Researcher: The binder covers a surface of helices, strands and loops, mixing charged and aromatic side chains, on a 4'-phosphopantetheinyl transferase family protein from Alteromonadaceae.

The target sequence is: MNSRQNYISSLPFLINHGQANWWGHPSLSQHFCEFNQEAYQDHLFDMFKVRCPETVKKSVVKRRSEFLAGRYCAQKALEELELDSPIIRIGQHREPIWPQGIMGAISHTTGLATAIVSNDPNVTGLGIDVELTVEPDTMDKIGKHIMPLENLDILHTKALLPQEVFTLIFSVKESFYKAAYPRVQRFFDFKAVNVVEFDVNERRITFKIAEKLCDTLQVGREVNGYYHRFSDDTWATLVCLD

The starting 65-residue minibinder is: DVEEFVMNIGSYTPEEIIEFLKEQGYDTSQIREYFKRYSESEVLKAIKLLLRGVIDLDEFEEILN

Folding the sequences together gives this model.
């Protein structure tokens, strides 16, 4: 192993991490982890006290590092709710299964993981999504399936590039899907919700439900999502249903 | 359930995603190449649309070609 590779592998796995206060929501506890996959080692599971399931042990380093970072974030977020030794199980589709009375969500992309949880019974749905800025060519190819692209001009903002606005709308719809799915329990299209306001000062995206999804999510209901810029090309969105 | 797979798609390797697509009846012969040519994030967005039935396979291939 050359000295340059030894030097890189000695860098810490967790580059930057901590409690996230991106949303200003008193009922939510969140932790984020910026992590270096090249510094991953299997013993970090024991060091961080994160259980490694057999299916993850057999996976590639990328998957093991992302799992470790995400579950560490979730563990830290639960500890902030004063839960001792929380256990987060894994469902049939690798979804996290939270302790009783807890709502939570985990999301990750290249080098960033975050987890958000709540024990507030008024939080009836919770979704978070982290995304890299979509390339303009990809936006042009997939955009018609997500939103009318002419609405990017109508939602005009000088603070964000068109592809950044598109990324946030894509991501907030993903966050809404995650928050709503446990109650809706069926597929619904990106067009089931329509963006009606994009407020850069509040970092808020308001959308209106366009088809009945369930008894509490009916046509015409307005739902707020929020966004946070983590870095130049990395974003997070949140939908919290009450 | 297809929707629970899609919501947790980031928890799967490309090989596992290809196997799931085969189970759903899709021709996956070019999907490994797409993961090599494009960022994982972009391929996953297109796969989500495909699995949700928003686009068909021809449209999926247009997005990635």
């Amino acid at each position: 192993m050359n000295s340059r590779q030894n030097y890189i592998s000695s860098l810490p796995f967790l580059i930057n991490h901590g409690q996230a206060n991106w949303w200003g929501h008193p009922s939510l506890s969140q932790h984020f982890c910026e992590f270096n996959q090249e510094a991953y080692q299997d013993h970090l599971f024991d060091m961080f006290k994160v259980r490694c399931p057999e299916t993850v042990k057999k996976s590639v380093v990328k998957r093991r590092s992302e799992f470790l970072a995400g579950r560490y974030c979730a563990q830290k977020a639960l500890e902030e709710l004063e839960l001792d030794s929380p256990i987060i199980r894994i469902g049939q589709h690798r979804e996290p299964i939270w302790p009783q009375g807890i709502m939570g969500a985990i999301s990750h992309t290249t080098g960033l993981a975050t987890a958000i949880v709540s024990n507030d019974p008024n939080v009836t749905g919770l979704g978070i999504d982290v995304e890299l800025t979509v390339e303009p060519d990809t936006m042009d190819k997939i955009g018609k399936h997500i939103m009318p692209l002419e609405n990017l001009d109508i939602l005009h903002t000088k603070a964000l590039l068109p592809q950044e606005v598109f990324t946030l709308i894509f991501s907030v719809k993903e966050s809404f899907y995650k928050a709503a799915y446990p109650r809706v329990q069926r597929f619904f299209d990106f067009k089931a919700v329509n963006v009606v306001e994009f407020d850069v000062n509040e970092r808020r995206i308001t959308f209106k439900i366009a088809e009945k999804l369930c008894d509490t999510l009916q046509v015409g209901r307005e739902v707020n999502g929020y966004y946070h810029r983590f870095s130049d090309d990395t974003w997070a969105t949140l939908v919290c249903l009450d | 359930d297809v929707e629970e797979f899609v919501m947790n798609i980031g928890s799967y390797t490309p090989e596992e995603i290809i196997e799931f697509l085969k189970e759903q009846g899709y021709d996956t012969s070019q999907i490994r190449e797409y993961f090599k040519r494009y960022s994982e994030s972009e391929v996953l967005k297109a796969i989500k649309l495909l699995l949700r039935g928003v686009i068909d396979l021809d449209e999926f291939e247009e997005i990635l070609n």

Modeller: All structures and binding effects here are model predictions, and none is an experimental finding.

Researcher: Binder S11 lies against target R94 with a backbone hydrogen bond, and binder E16 forms a salt bridge to the same arginine. How does S11G+E16R rank against the start?

Modeller: Far below it in predicted binding, with no reliable placement on the target. Charge repulsion from R94 and a more flexible glycine backbone could both contribute.

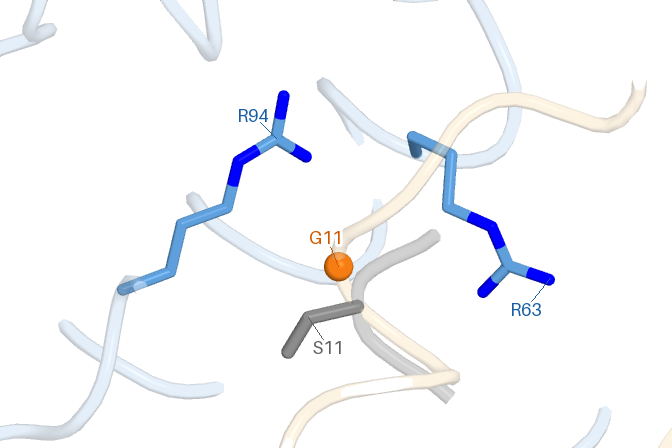
S11G near target R63 and R94, with the old side chain gray, the new one orange and target residues blue. Dashes in these pictures mark polar contacts in a single prediction; the text goes by what most predictions agree on, which may be fewer bonds.

Researcher: Binder M7 rests on target Y177, K178 and Y181. Does the binder attach better after M7D?

Modeller: No, it is predicted to attach less well, and its position is uncertain. A short, charged aspartate probably replaces methionine poorly against aromatic rings.

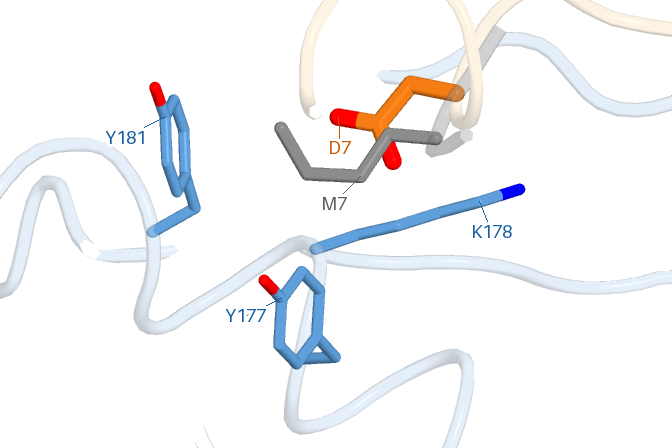
M7D with target Y177, K178 and Y181.

Researcher: Binder Y12 hydrogen-bonds to the target's H93 backbone and leans on R94, E16's partner. Do we lose affinity with Y12F+E16R?

Modeller: Yes, predicted affinity falls, and no dependable arrangement emerges. Phenylalanine lacks the hydroxyl, but the accompanying charge reversal could explain the loss by itself.

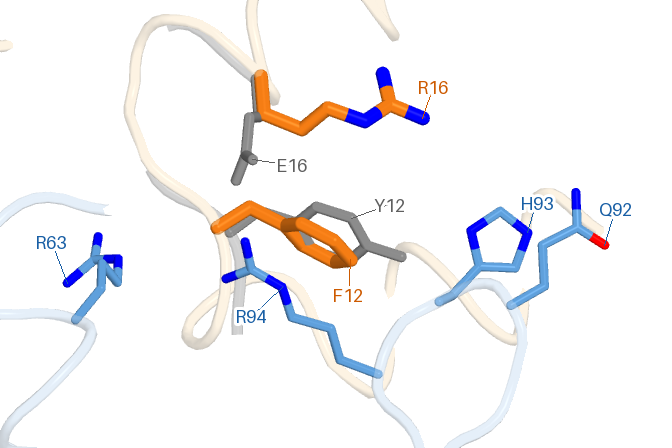
Y12F+E16R with target R63, Q92, H93 and R94.

Researcher: Binder N8 touches target E95. Does N8H leave binding intact?

Modeller: Yes, and predicted binding improves. H8 keeps E95 and also reaches target H93, so the ring plausibly covers this edge better. Elsewhere, binder T13 meets target V60, while binder E4 leaves target Y181. This mutant becomes the working design.

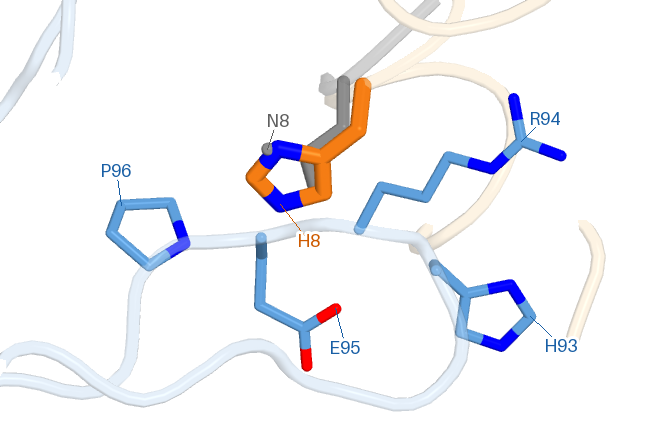
N8H with target H93, R94, E95 and P96.

Researcher: Binder E4 touches target H93, close to the like-charged E95, and E16 still pairs with R94. Where does E4R+E16R rank?

Modeller: Far below the working design in the prediction, without a trustworthy bound structure. Any relief of repulsion at E95 may be outweighed by setting arginine against R94.

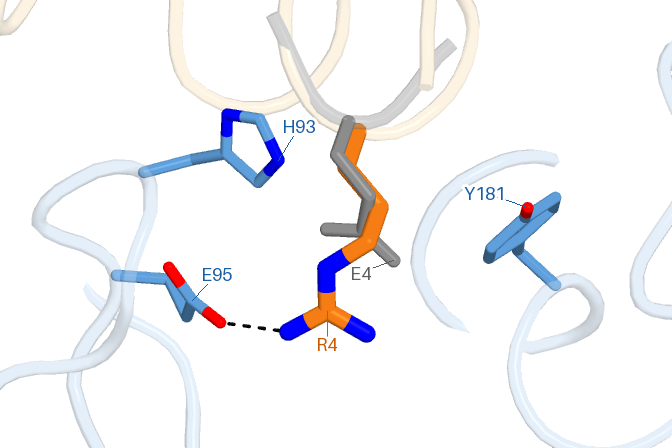
E4R with target H93, E95 and Y181.

Researcher: Does E16Q alone, putting a neutral amide in place of R94's salt-bridge partner, make the binder attach better?

Modeller: No, it is expected to attach far less well, with no settled position. Glutamine is about glutamate's size, so the negative charge itself seems necessary. That also fits the losses in every E16R mutant.

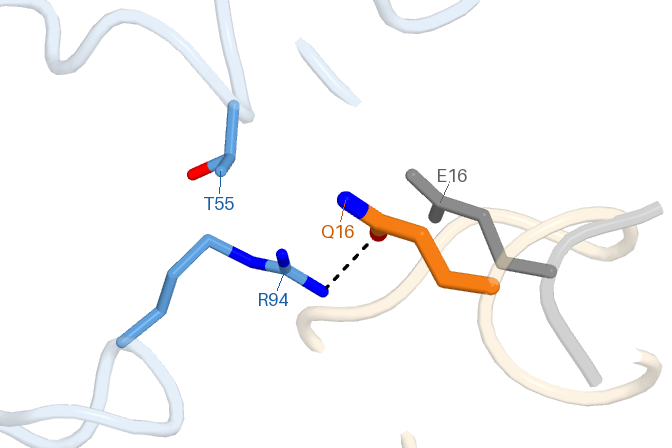
E16Q with target T55 and R94.

Researcher: Binder K45 forms a salt bridge with target E131 and lies along I142 and F170. Does K45Y cost affinity?

Modeller: Yes, computed affinity drops sharply, and the complex is unresolved. Tyrosine might suit the nonpolar neighbours, but it cannot balance E131's charge and may be too bulky.

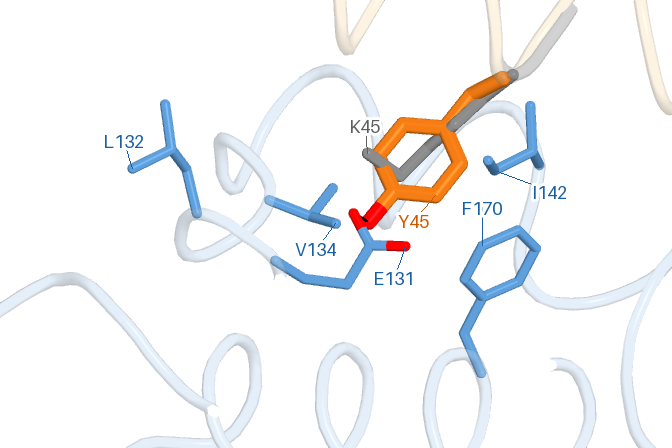
K45Y with target E131, V134, I142 and F170.

Researcher: Binder M7 sits on target Y177 and Y181, while binder R52 pairs with target E174 and rests on F187. Does M7D+R52Y leave binding intact?

Modeller: No, it impairs modelled binding. D7 touches target K178 instead of the tyrosines. Y52 hydrogen-bonds to E174 and nestles against Y177, F187 and F190. M7D is the likelier cause, since it also hurts the starting design on its own.

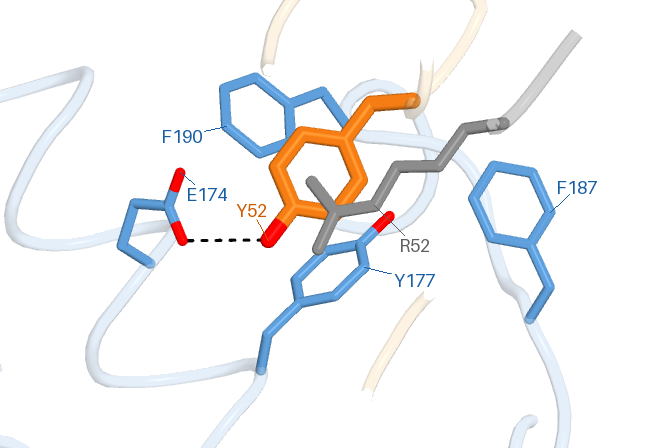
R52Y with target E174, Y177, F187 and F190.

Researcher: Binder T13 touches target V60, and R52 has its E174 and F187 contacts. How does T13Q+R52Y rank?

Modeller: About level with the working design in predicted binding, so neither substitution is kept. Q13 reaches target S59 and hydrogen-bonds to the V60 backbone. Y52 again bonds to E174 among the aromatic rings, which may compensate for the lost salt bridge, though Q13 could be helping.

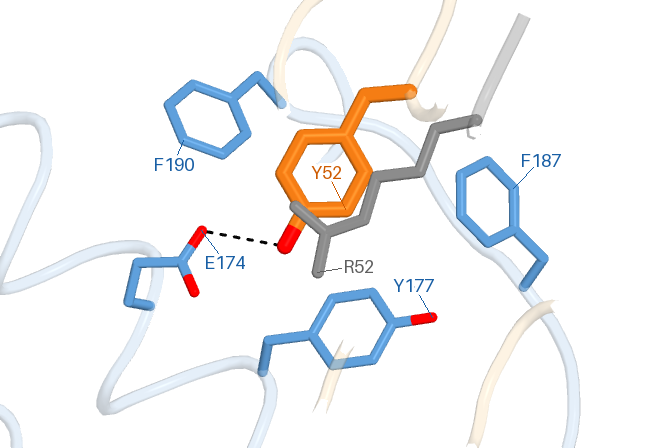
R52Y with target E174, Y177, F187 and F190.

Researcher: Does the binder attach better with R52Q at that same site beside E174 and F187?

Modeller: No, predicted attachment is much weaker, and the placement is unreliable. Glutamine can donate hydrogen bonds, but it has neither arginine's charge nor tyrosine's ring, and may be too short.

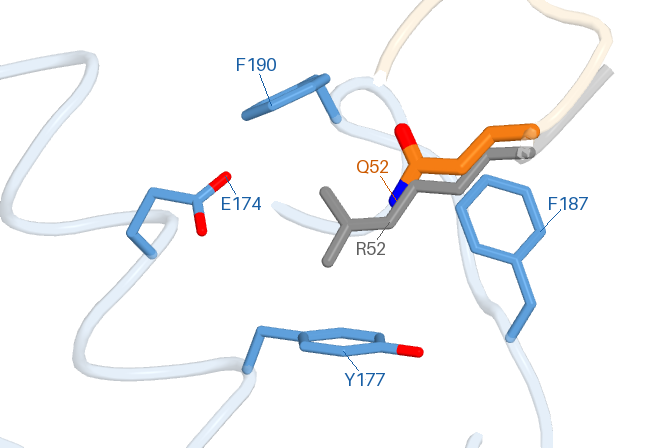
R52Q with target E174, Y177, F187 and F190.

Researcher: Binder Y38, in a loop, only grazes target K141. Do we lose affinity with Y38K?

Modeller: No, we gain a great deal in the prediction. K38 makes no lasting contact with the target, although binder E59 gains a hydrogen bond to target H145. The contacts do not explain so large a gain. Y38K joins N8H in the working design.

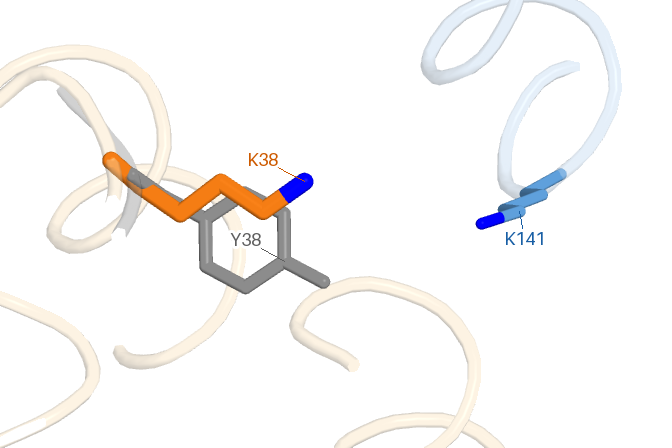
Y38K with target K141.

Researcher: Binder E4 still lies on target H93 near E95. Does E4Y leave binding intact?

Modeller: Yes, predicted binding is essentially untouched. Y4 contacts H93 and Y181 and removes the like-charge pairing, but binder H8 loses H93 and other nearby contacts shift. Gains and losses may cancel, and the working design keeps E4.

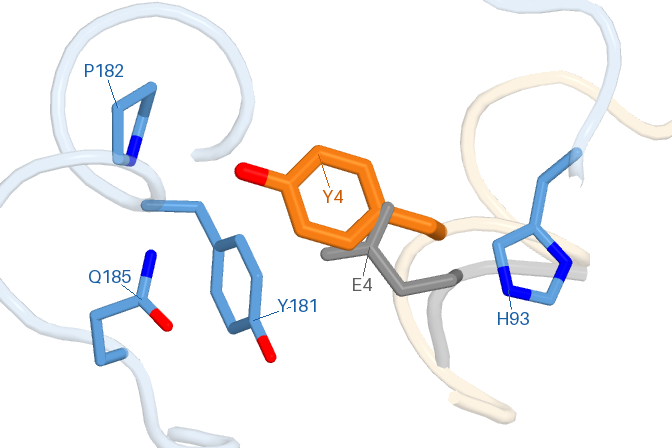
E4Y with target H93, Y181, P182 and Q185.

Researcher: Binder E40 forms salt bridges with target K62 and R63, near the like-charged E66, and R52 pairs with E174. Where does E40W+R52F rank?

Modeller: Far below the working design in computed binding, with no credible docking arrangement. Both positions lose their charge, and phenylalanine lacks the hydroxyl that lets tyrosine bond to E174. Either substitution could be responsible.

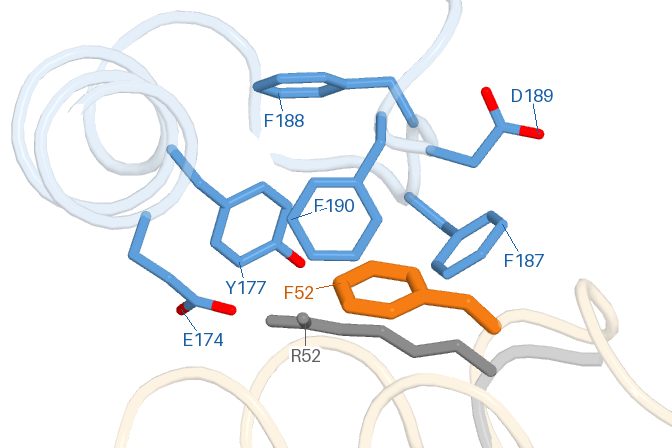
R52F with target E174, Y177, F187 and F190.

Researcher: Binder V54, in a loop, rests against target H145. Does V54R make it attach better?

Modeller: No, it is predicted to attach less well. R54 leaves H145 for a salt bridge with target D189, and binder E59 loses its bond to H145. The new charge pair apparently does not repay the disturbance around that histidine.

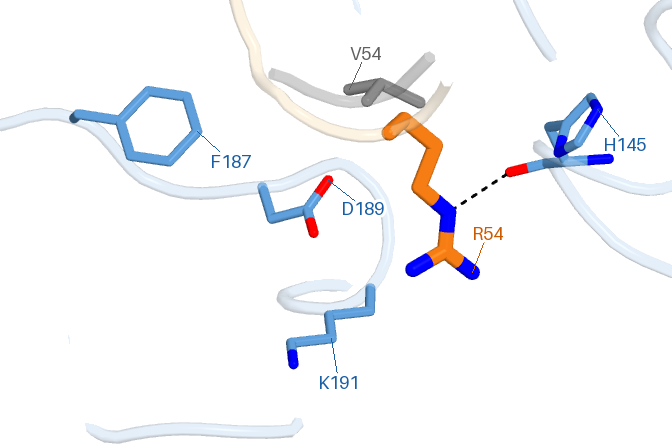
V54R with target H145, F187, D189 and K191.

Researcher: Binder S11 hydrogen-bonds with target H93 and R94, while binder K45 pairs with target E131 and touches F170. Does S11N+K45R cost affinity?

Modeller: No, predicted affinity rises, and both enter the working design. N11 and R45 keep the same partners. Elsewhere, binder E4 gains a hydrogen bond to target Y181 and binder E62 meets target K141, while binder E42 loses its bond to target T138. Slightly longer side chains with similar chemistry may fit better, but neither can be credited separately.

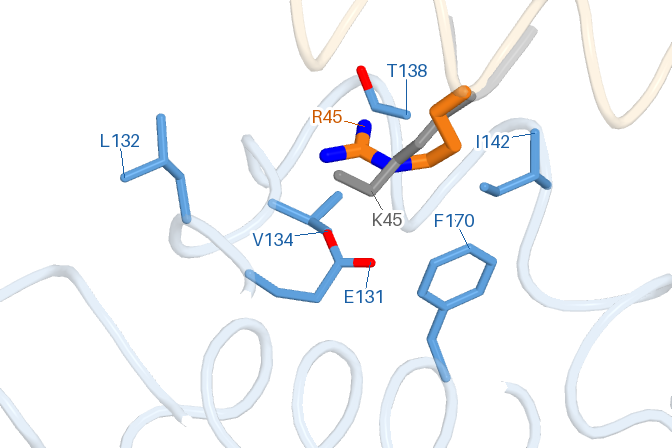
K45R with target E131, V134, I142 and F170.

Researcher: Binder E42 sits near the like-charged target E135. Binder V54 now touches target H145 and F190, with a backbone hydrogen bond to H145. Does E42D+V54T leave binding intact?

Modeller: No, expected binding weakens. D42 hydrogen-bonds to target T138 and the E135 backbone, but the like charges remain close. T54 bonds to D189 and still touches H145, yet loses F190 and the backbone bond. As with V54R, a polar residue may suit this spot less well, though E42D could share the blame.

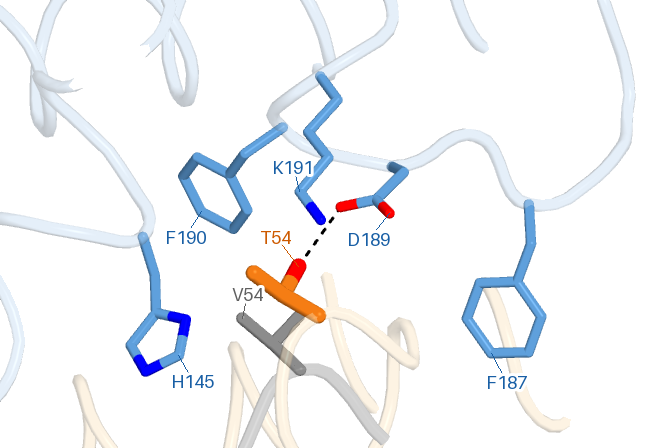
V54T with target H145, F187, D189 and F190.

Researcher: Which design is best overall?

Modeller: The one carrying N8H+S11N+Y38K+K45R. Its predicted binding is far better than the start's, and its interface is modelled with confidence.

Its sequence is: DVEEFVMHIGNYTPEEIIEFLKEQGYDTSQIREYFKRKSESEVLRAIKLLLRGVIDLDEFEEILN

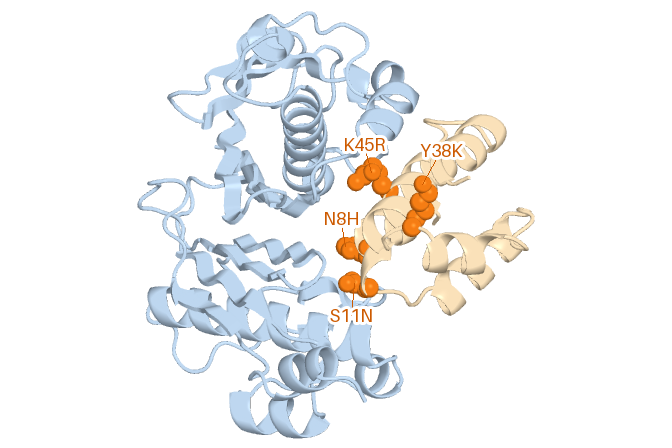
The final complex, with the target pale blue, the binder pale orange and side chains differing from the start as orange spheres.

Researcher: What does this target want from a binder?

Modeller: The predictions favor matched charges: glutamate at binder position 16 for target R94, lysine or arginine at 45 for E131, and arginine at 52 for E174, where tyrosine may also serve. Binder E40 pairs with target K62 and R63, though its contribution is not isolated.

They also favor nonpolar side chains at binder 7, against target Y177 and Y181, and probably at 54, against H145 and F190. Histidine at 8 suits target H93 and E95. Asparagine at 11 is supported only together with R45, and lysine at 38 helps for reasons that remain unclear.

They argue against removing the charge at 16 or 45, against glutamine at 52 or aspartate at 7, and against trading position 54's packing for a bond to target D189.